# Shaping a minibinder against a bacterial cupin

Our target is a bacterial cupin type-2 domain-containing protein, or possibly one domain of it. The site consists mostly of loops, along with one short strand.

Target sequence: MVMEAPVNLRLAQHSEIMGRHGDGERWAERLIDDGRNLAVWISAPPGTPPDPHIHPDFNEWWIALDGRTQWQIGQYEPVLSEWGDIVMAPAGFAHDIQPKVGVQAIRFGVTHPNSNHNIKGIAPCRLIPVDEGQTNPNLVHTSLKALVERNGTNSNWTEVAVSDERNYATYTHDIPATSSGPTSHPKENRWWVVLQGSVRWSIDGEDAVTAGPGDVVFVEQGRTYSFATTGDEASIRVTIAAPSSIIPAN

Starting minibinder, 67 residues: MKLARLYAREMVKSYREAGFVVESSKVELLKNEDGRPYYHVTIRAKTPDGQEYTLNVKLPKGFVLRR

Backbone model:
Amino acid sequence: MVMEAPVNLRLAQHSEIMGRHGDGERWAERLIDDGRNLAVWISAPPGTPPDPHIHPDFNEWWIALDGRTQWQIGQYEPVLSEWGDIVMAPAGFAHDIQPKVGVQAIRFGVTHPNSNHNIKGIAPCRLIPVDEGQTNPNLVHTSLKALVERNGTNSNWTEVAVSDERNYATYTHDIPATSSGPTSHPKENRWWVVLQGSVRWSIDGEDAVTAGPGDVVFVEQGRTYSFATTGDEASIRVTIAAPSSIIPAN
Amino acid sequence: MKLARLYAREMVKSYREAGFVVESSKVELLKNEDGRPYYHVTIRAKTPDGQEYTLNVKLPKGFVLRR
């Protein structure tokens, strides 16, 4: 029996999502569905059959979570992802996704609400369009480990991973006790995937929520919020914003 | 426009190498709802097994290409 989980929850916890399903099965839950994105938590065991397909009208990208998955994107070298990596299939690039390591391999996929698997095949292209002035976003593979090695763990930093017509997604590393806000985004929803540490959101009119690794936080447009890294460990999160928010809203 | 046409040519080449039958390609300079310009690339083709296929990509004016 499959039950439809509610979408766009203030907090979707990794432990609760995983606890709803048995090991060794293929399943999916829709967590974000807000007109701009459909974001789906997908679990599959190693040995899942290949399903190469193409999305001609939009980029699709994933945050890799539990386990390790092998990604074939266009004609790039295969990627074996680790926790927190981002993998992207640009529009018109074929992709095939093969879980390889772990009882379950988890990916949190960000796609267009009209996504389907109707078009099969491979198209070998290596040219990726990038907005001028952006440093190297939209890579087929962004390694979280490499970003941490480059930037270190003793400072706050941000790296752009996705910058396209639907999303501006960034990794943010904050040292303990770093806080931000209050702020709001009058014309966009905003959501986050926490990858490391503990982050507390204080949202106007609501009890605060605390998110840990693999948790997803969603704040609807116009809502005032602030947040802080809690505990003794630095936090890492992916922030997913609309392109109109490349320059922070006032 | 020059880069948008380069992108379109490279995508057409890639599809042909993959066995698609490319029927047309087009690059247009258009404006979105808020008046900002972009290049719209349209490639129409048939897949190797005969399905209709249309690539639609919006490239913001001022974009660059990366390998």

The binder's first helix lies against target Gly92, Phe93 and the stretch from Ala123 to Pro129. Its third strand meets the loop around target Pro56, and its fourth pairs with the backbone of target Ile128 and Val130. Every structure and effect here comes from comparing computed predictions, with nothing measured. Each mutant is built on the incumbent, the best design so far, and judged against it.

## 1. Met11Ile/Val64Leu

What is the predicted effect of Met11Ile/Val64Leu on binding? Negative. In the incumbent, Met11 rests on target Gly92, Phe93 and Cys125, and Val64 on target Val130 and Glu132. The mutant cannot be placed reliably. Both changes stay hydrophobic, so shape may matter, but we cannot single out either.

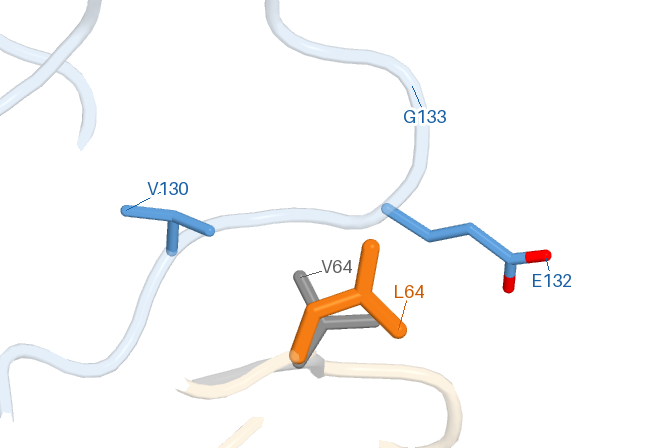
Val64Leu, with the old side chain gray, the new one orange, and target Val130, Glu132 and Gly133 blue. Only one of the repeated predictions is pictured each time, with dashes for its possible hydrogen bonds; the description keeps to bonds found in a majority of the models.

## 2. Leu55Phe/Arg66Asp

Is Leu55Phe/Arg66Asp harmful or helpful to the modelled complex? Harmful. Leu55 sits against target Pro56, while Arg66 pairs with the backbone of target Ile128 and lies along Val130 and Leu139. One change adds bulk and the other reverses a charge, but without a dependable pose their roles are unclear.

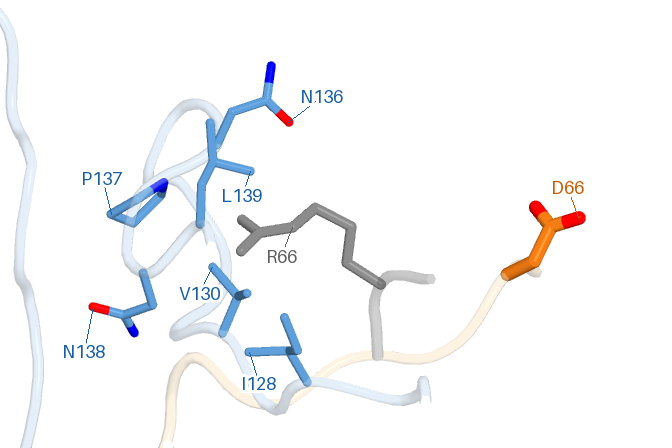
Arg66Asp, laid onto the earlier design's pose, near target Ile128, Val130 and Leu139.

## 3. Leu55Phe

Can you tell me whether Leu55Phe alone is likely to hurt the interaction? Yes, it is predicted to hurt. The ring replaces a leucine touching target Pro56, and the binder's placement becomes uncertain. Perhaps it fits poorly among this incumbent's other side chains.

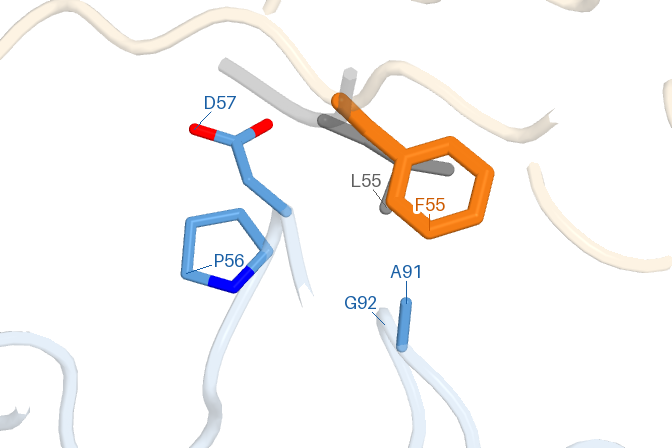
Leu55Phe beside target Pro56, Asp57, Ala91 and Gly92.

## 4. Glu10Val/Ala18Ile

What happens to binding in the Glu10Val/Ala18Ile mutant? It is expected to stay about level. Val10 only grazes target Leu127, where glutamate makes fuller contact, while Ile18 settles on target Ala123, which alanine scarcely reaches. The loss and gain may cancel, and the incumbent stays.

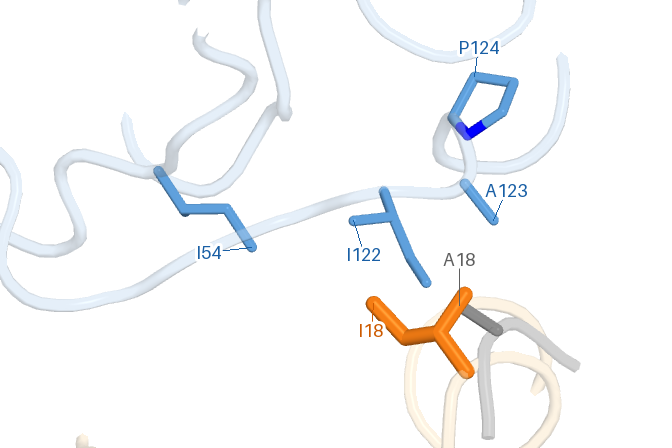
Ala18Ile beside target Ile54, Ile122, Ala123 and Pro124.

## 5. Gly62Asn/Arg66Val

Does the Gly62Asn/Arg66Val mutant bind less well than the incumbent? No, it is predicted to bind about as well. Both positions keep their backbone hydrogen bonds, to target Glu132 and Ile128 respectively, and Val66 trades contact with target Leu139 for packing against Ile128. Backbone bonds need no particular side chain, which may explain the tolerance. Neither change is kept.

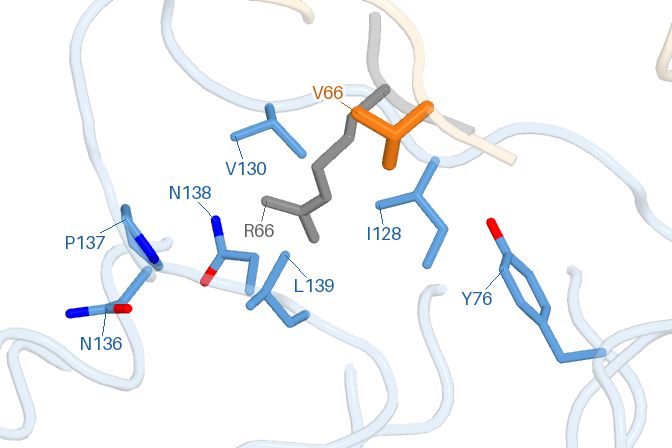
Arg66Val near target Tyr76, Ile128, Val130 and Leu139.

## 6. Tyr15Trp

What verdict describes the computed effect of Tyr15Trp on binding? Negative. Tyr15 hydrogen-bonds to the backbone of target Gly92 and leans on Ala123. Tryptophan is larger and lacks the hydroxyl, so it may not fit that arrangement, though the mutant offers no trustworthy pose to check.

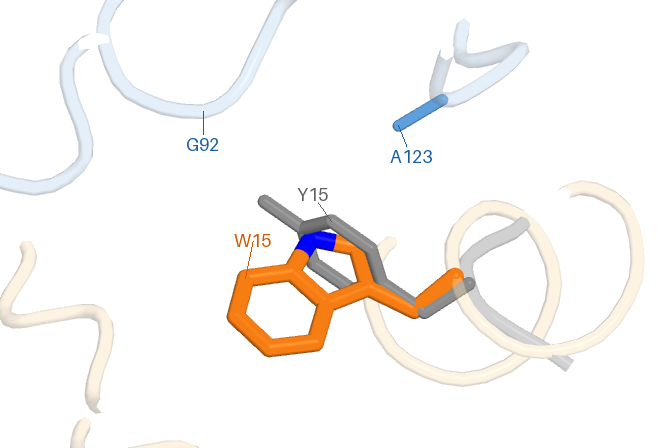
Tyr15Trp, laid onto the earlier design's pose, with target Gly92 and Ala123.

## 7. Glu10Asp

Should we expect Glu10Asp to harm or help the complex? The prediction is that it helps. Asp10 keeps the contact with target Leu127 and adds a salt bridge to Arg126. The shorter side chain seems to position its charge better, despite binder Lys13 now approaching the same positive arginine. This mutant becomes the incumbent.

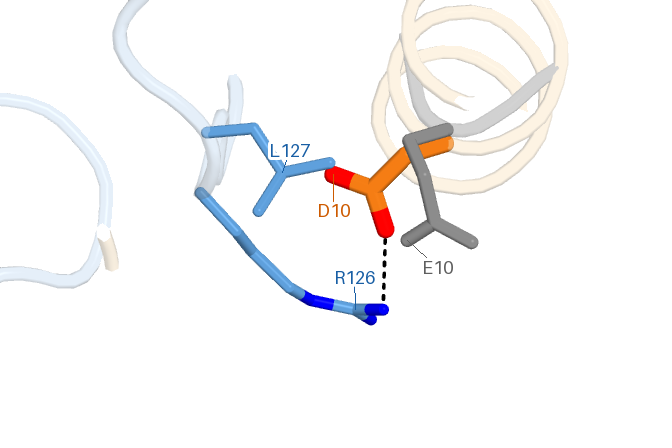
Glu10Asp with target Arg126 and Leu127.

## 8. Tyr53Phe

Would you say Tyr53Phe is likely to hurt the interaction? No, it is actually predicted to help. Tyr53 touches target Ile54, Pro56 and Ile119, whereas Phe53 keeps only Ile119. Nearby, binder Asn56 regains a hydrogen bond to target Asp57 seen in the starting design. This nonpolar patch may prefer a ring without a hydroxyl. We carry the change forward.

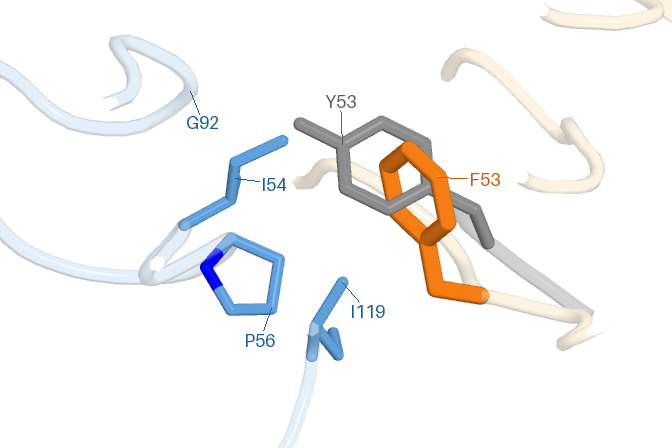
Tyr53Phe among target Ile54, Pro56, Gly92 and Ile119.

## 9. Tyr15His/Asp34Tyr

Where does predicted binding go with Tyr15His/Asp34Tyr? It goes down. His15 preserves tyrosine's contacts with target Gly92 and Ala123, and Tyr34, in a loop, reaches target Ile246 and Pro248. Binder Arg66 leaves target Leu139, but the contacts do not clearly explain the decline.

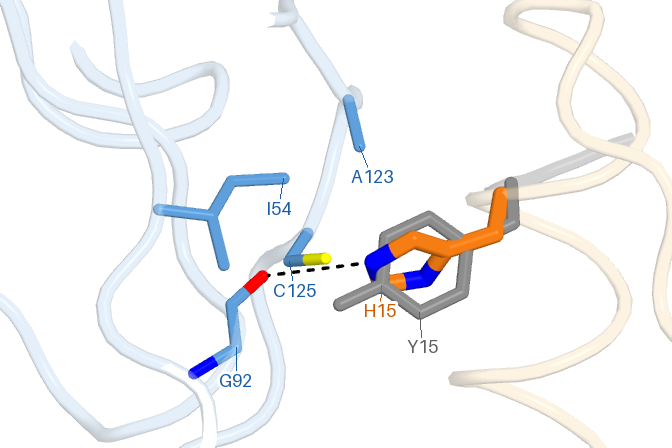
Tyr15His near target Ile54, Gly92, Ala123 and Cys125.

## 10. Leu55Met/Val64Phe

Is the Leu55Met/Val64Phe mutant expected to bind less well than the incumbent? Yes, far less well. Leu55 touches target Pro56 and Val64 pairs with target Val130, but the mutant finds no convincing placement. A bulky ring might disturb the strand pairing, although methionine could also be responsible.

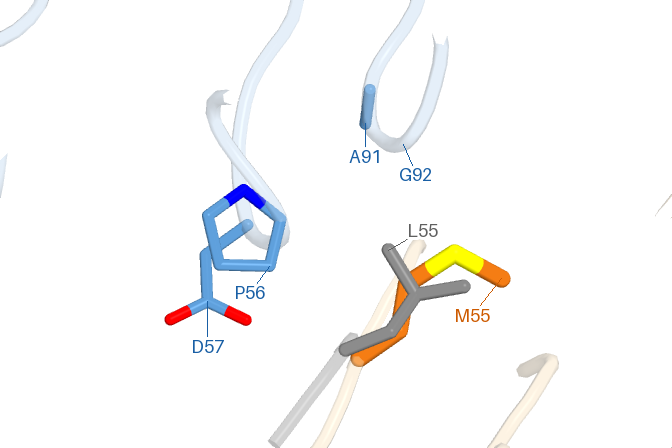
Leu55Met beside target Pro56, Asp57, Ala91 and Gly92.

## 11. Asp10Glu

How does Asp10Glu affect modelled binding? Negatively. Both residues touch target Leu127, and neither shows the salt bridge in this comparison. Binder Tyr7 and Tyr15 even gain packing, so the contacts leave the result unexplained. Still, the reversal supports the shorter acid, and Asp10 stays.

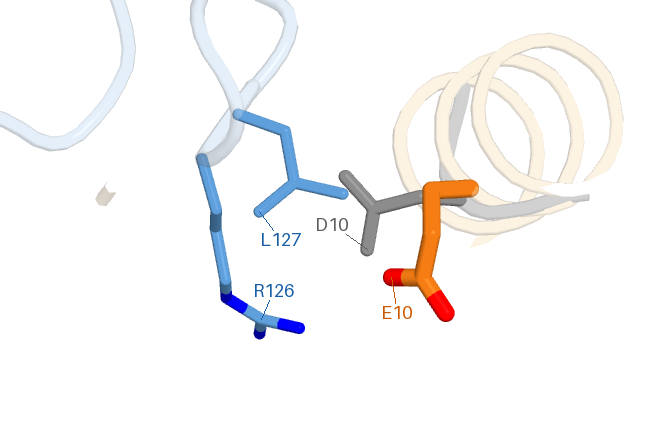
Asp10Glu with target Arg126 and Leu127.

## 12. Phe20Leu/Asp34Glu

Is Phe20Leu/Asp34Glu helpful or harmful to the predicted complex? Very harmful. Phe20 reaches from a loop to target Ile54, and Asp34 just brushes target Ser245, but neither replacement holds a lasting contact. Binder Arg66 also loses target Leu139, while the third strand gains some packing. Losing the ring is a plausible cause, though it is not tested alone.

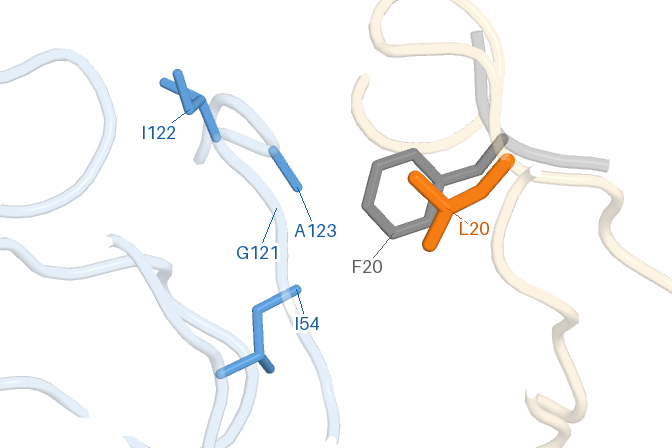
Phe20Leu near target Ile54, Gly121, Ile122 and Ala123.

## 13. Leu65Ala

Could you say whether Leu65Ala is likely to hurt the interaction? Yes, it is predicted to hurt badly. Leu65 covers target Leu127 and Pro129, whereas alanine makes no consistent contact. In the binder's helix, Met11 loses target Cys125 and Ala18 loses target Ala123, suggesting that this leucine also helps seat the helix.

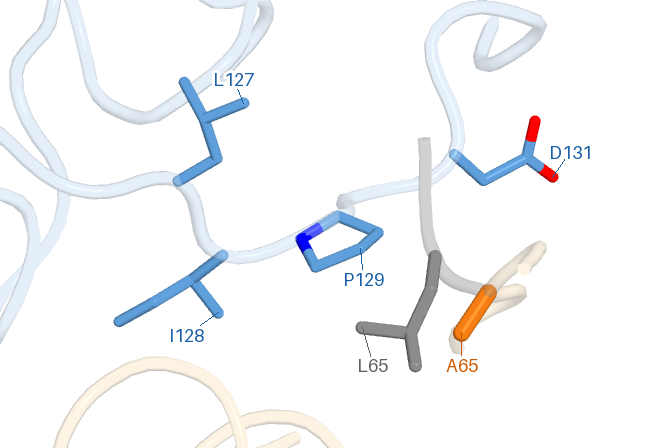
Leu65Ala beside target Leu127, Ile128, Pro129 and Asp131.

## 14. Leu55Phe/Val64Thr

What happens to binding in the Leu55Phe/Val64Thr mutant? It is predicted to rise sharply, giving us a new incumbent. Position 55 shifts from target Pro56 to Gly92, and Thr64 keeps the backbone bond to target Val130. Binder Phe53 picks up target Pro56 and binder Tyr7 gains target Leu127, while binder Asn56 and Phe63 release target Asp57 and Pro129.

Recall that Leu55Phe alone sets the starting design back. The difference could lie in threonine, which is shaped like valine but more polar, or in the Asp10 and Phe53 now present.

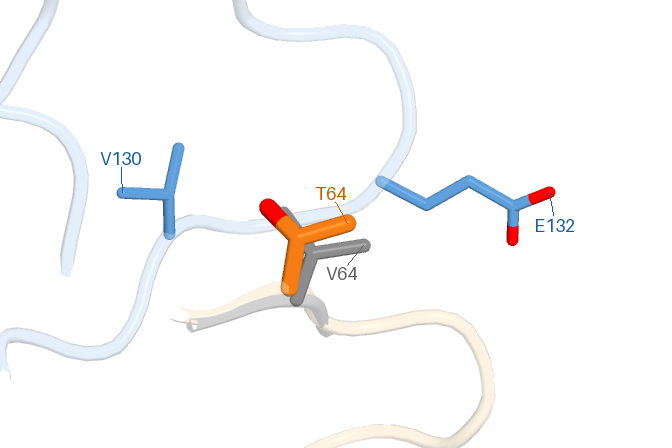
Val64Thr with target Val130 and Glu132.

## 15. Tyr7Phe/Glu52Ala

Does the Tyr7Phe/Glu52Ala mutant bind less well than the incumbent? Yes, far less well in the prediction. Tyr7 lies on target Leu127 and Pro129, while Glu52 hardly meets target Ile119. The mutant has no reliable pose, so we cannot tell whether the missing hydroxyl, the missing acid or both matter.

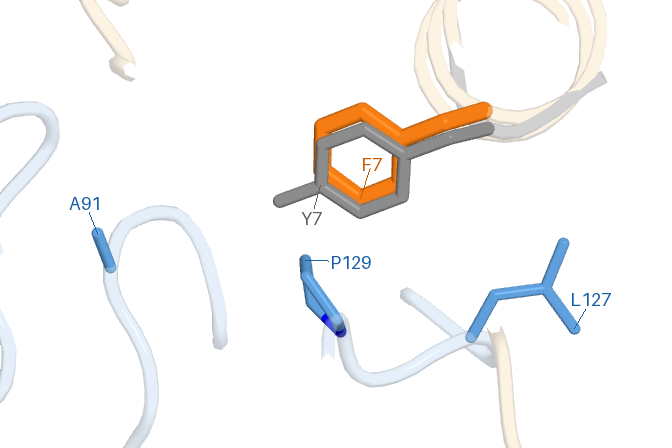
Tyr7Phe near target Ala91, Leu127 and Pro129.

## What does this target want from a binder?

The best design carries Glu10Asp/Tyr53Phe/Leu55Phe/Val64Thr. It ranks far above the start, and its interface is predicted with confidence.

Final sequence: MKLARLYARDMVKSYREAGFVVESSKVELLKNEDGRPYYHVTIRAKTPDGQEFTFNVKLPKGFTLRR

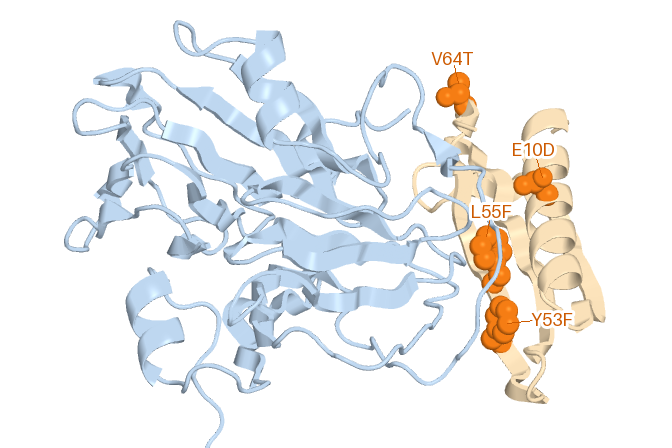
The final complex, with the target pale blue, the binder pale orange and the side chains that differ from the start as orange spheres.

On the binder's helix, the predictions favor a short acid at position 10 beside target Arg126, and tyrosine at 15 bonding to target Gly92. On the third strand, they favor phenylalanine at 53 against target Pro56 and Ile119. Phenylalanine at 55 succeeds only in the company of Asp10, Phe53 and Thr64. On the fourth strand, they favor backbone pairing through positions 64 and 66, with leucine at 65 covering target Leu127 and Pro129. Positions 62 and 66 allow some variety.

The predictions argue against trimming Leu65, lengthening Asp10 or putting tryptophan at 15. Keeping binder Tyr7, Met11 and Phe20 and avoiding bulk at 64 also looks prudent, though that advice rests on paired changes.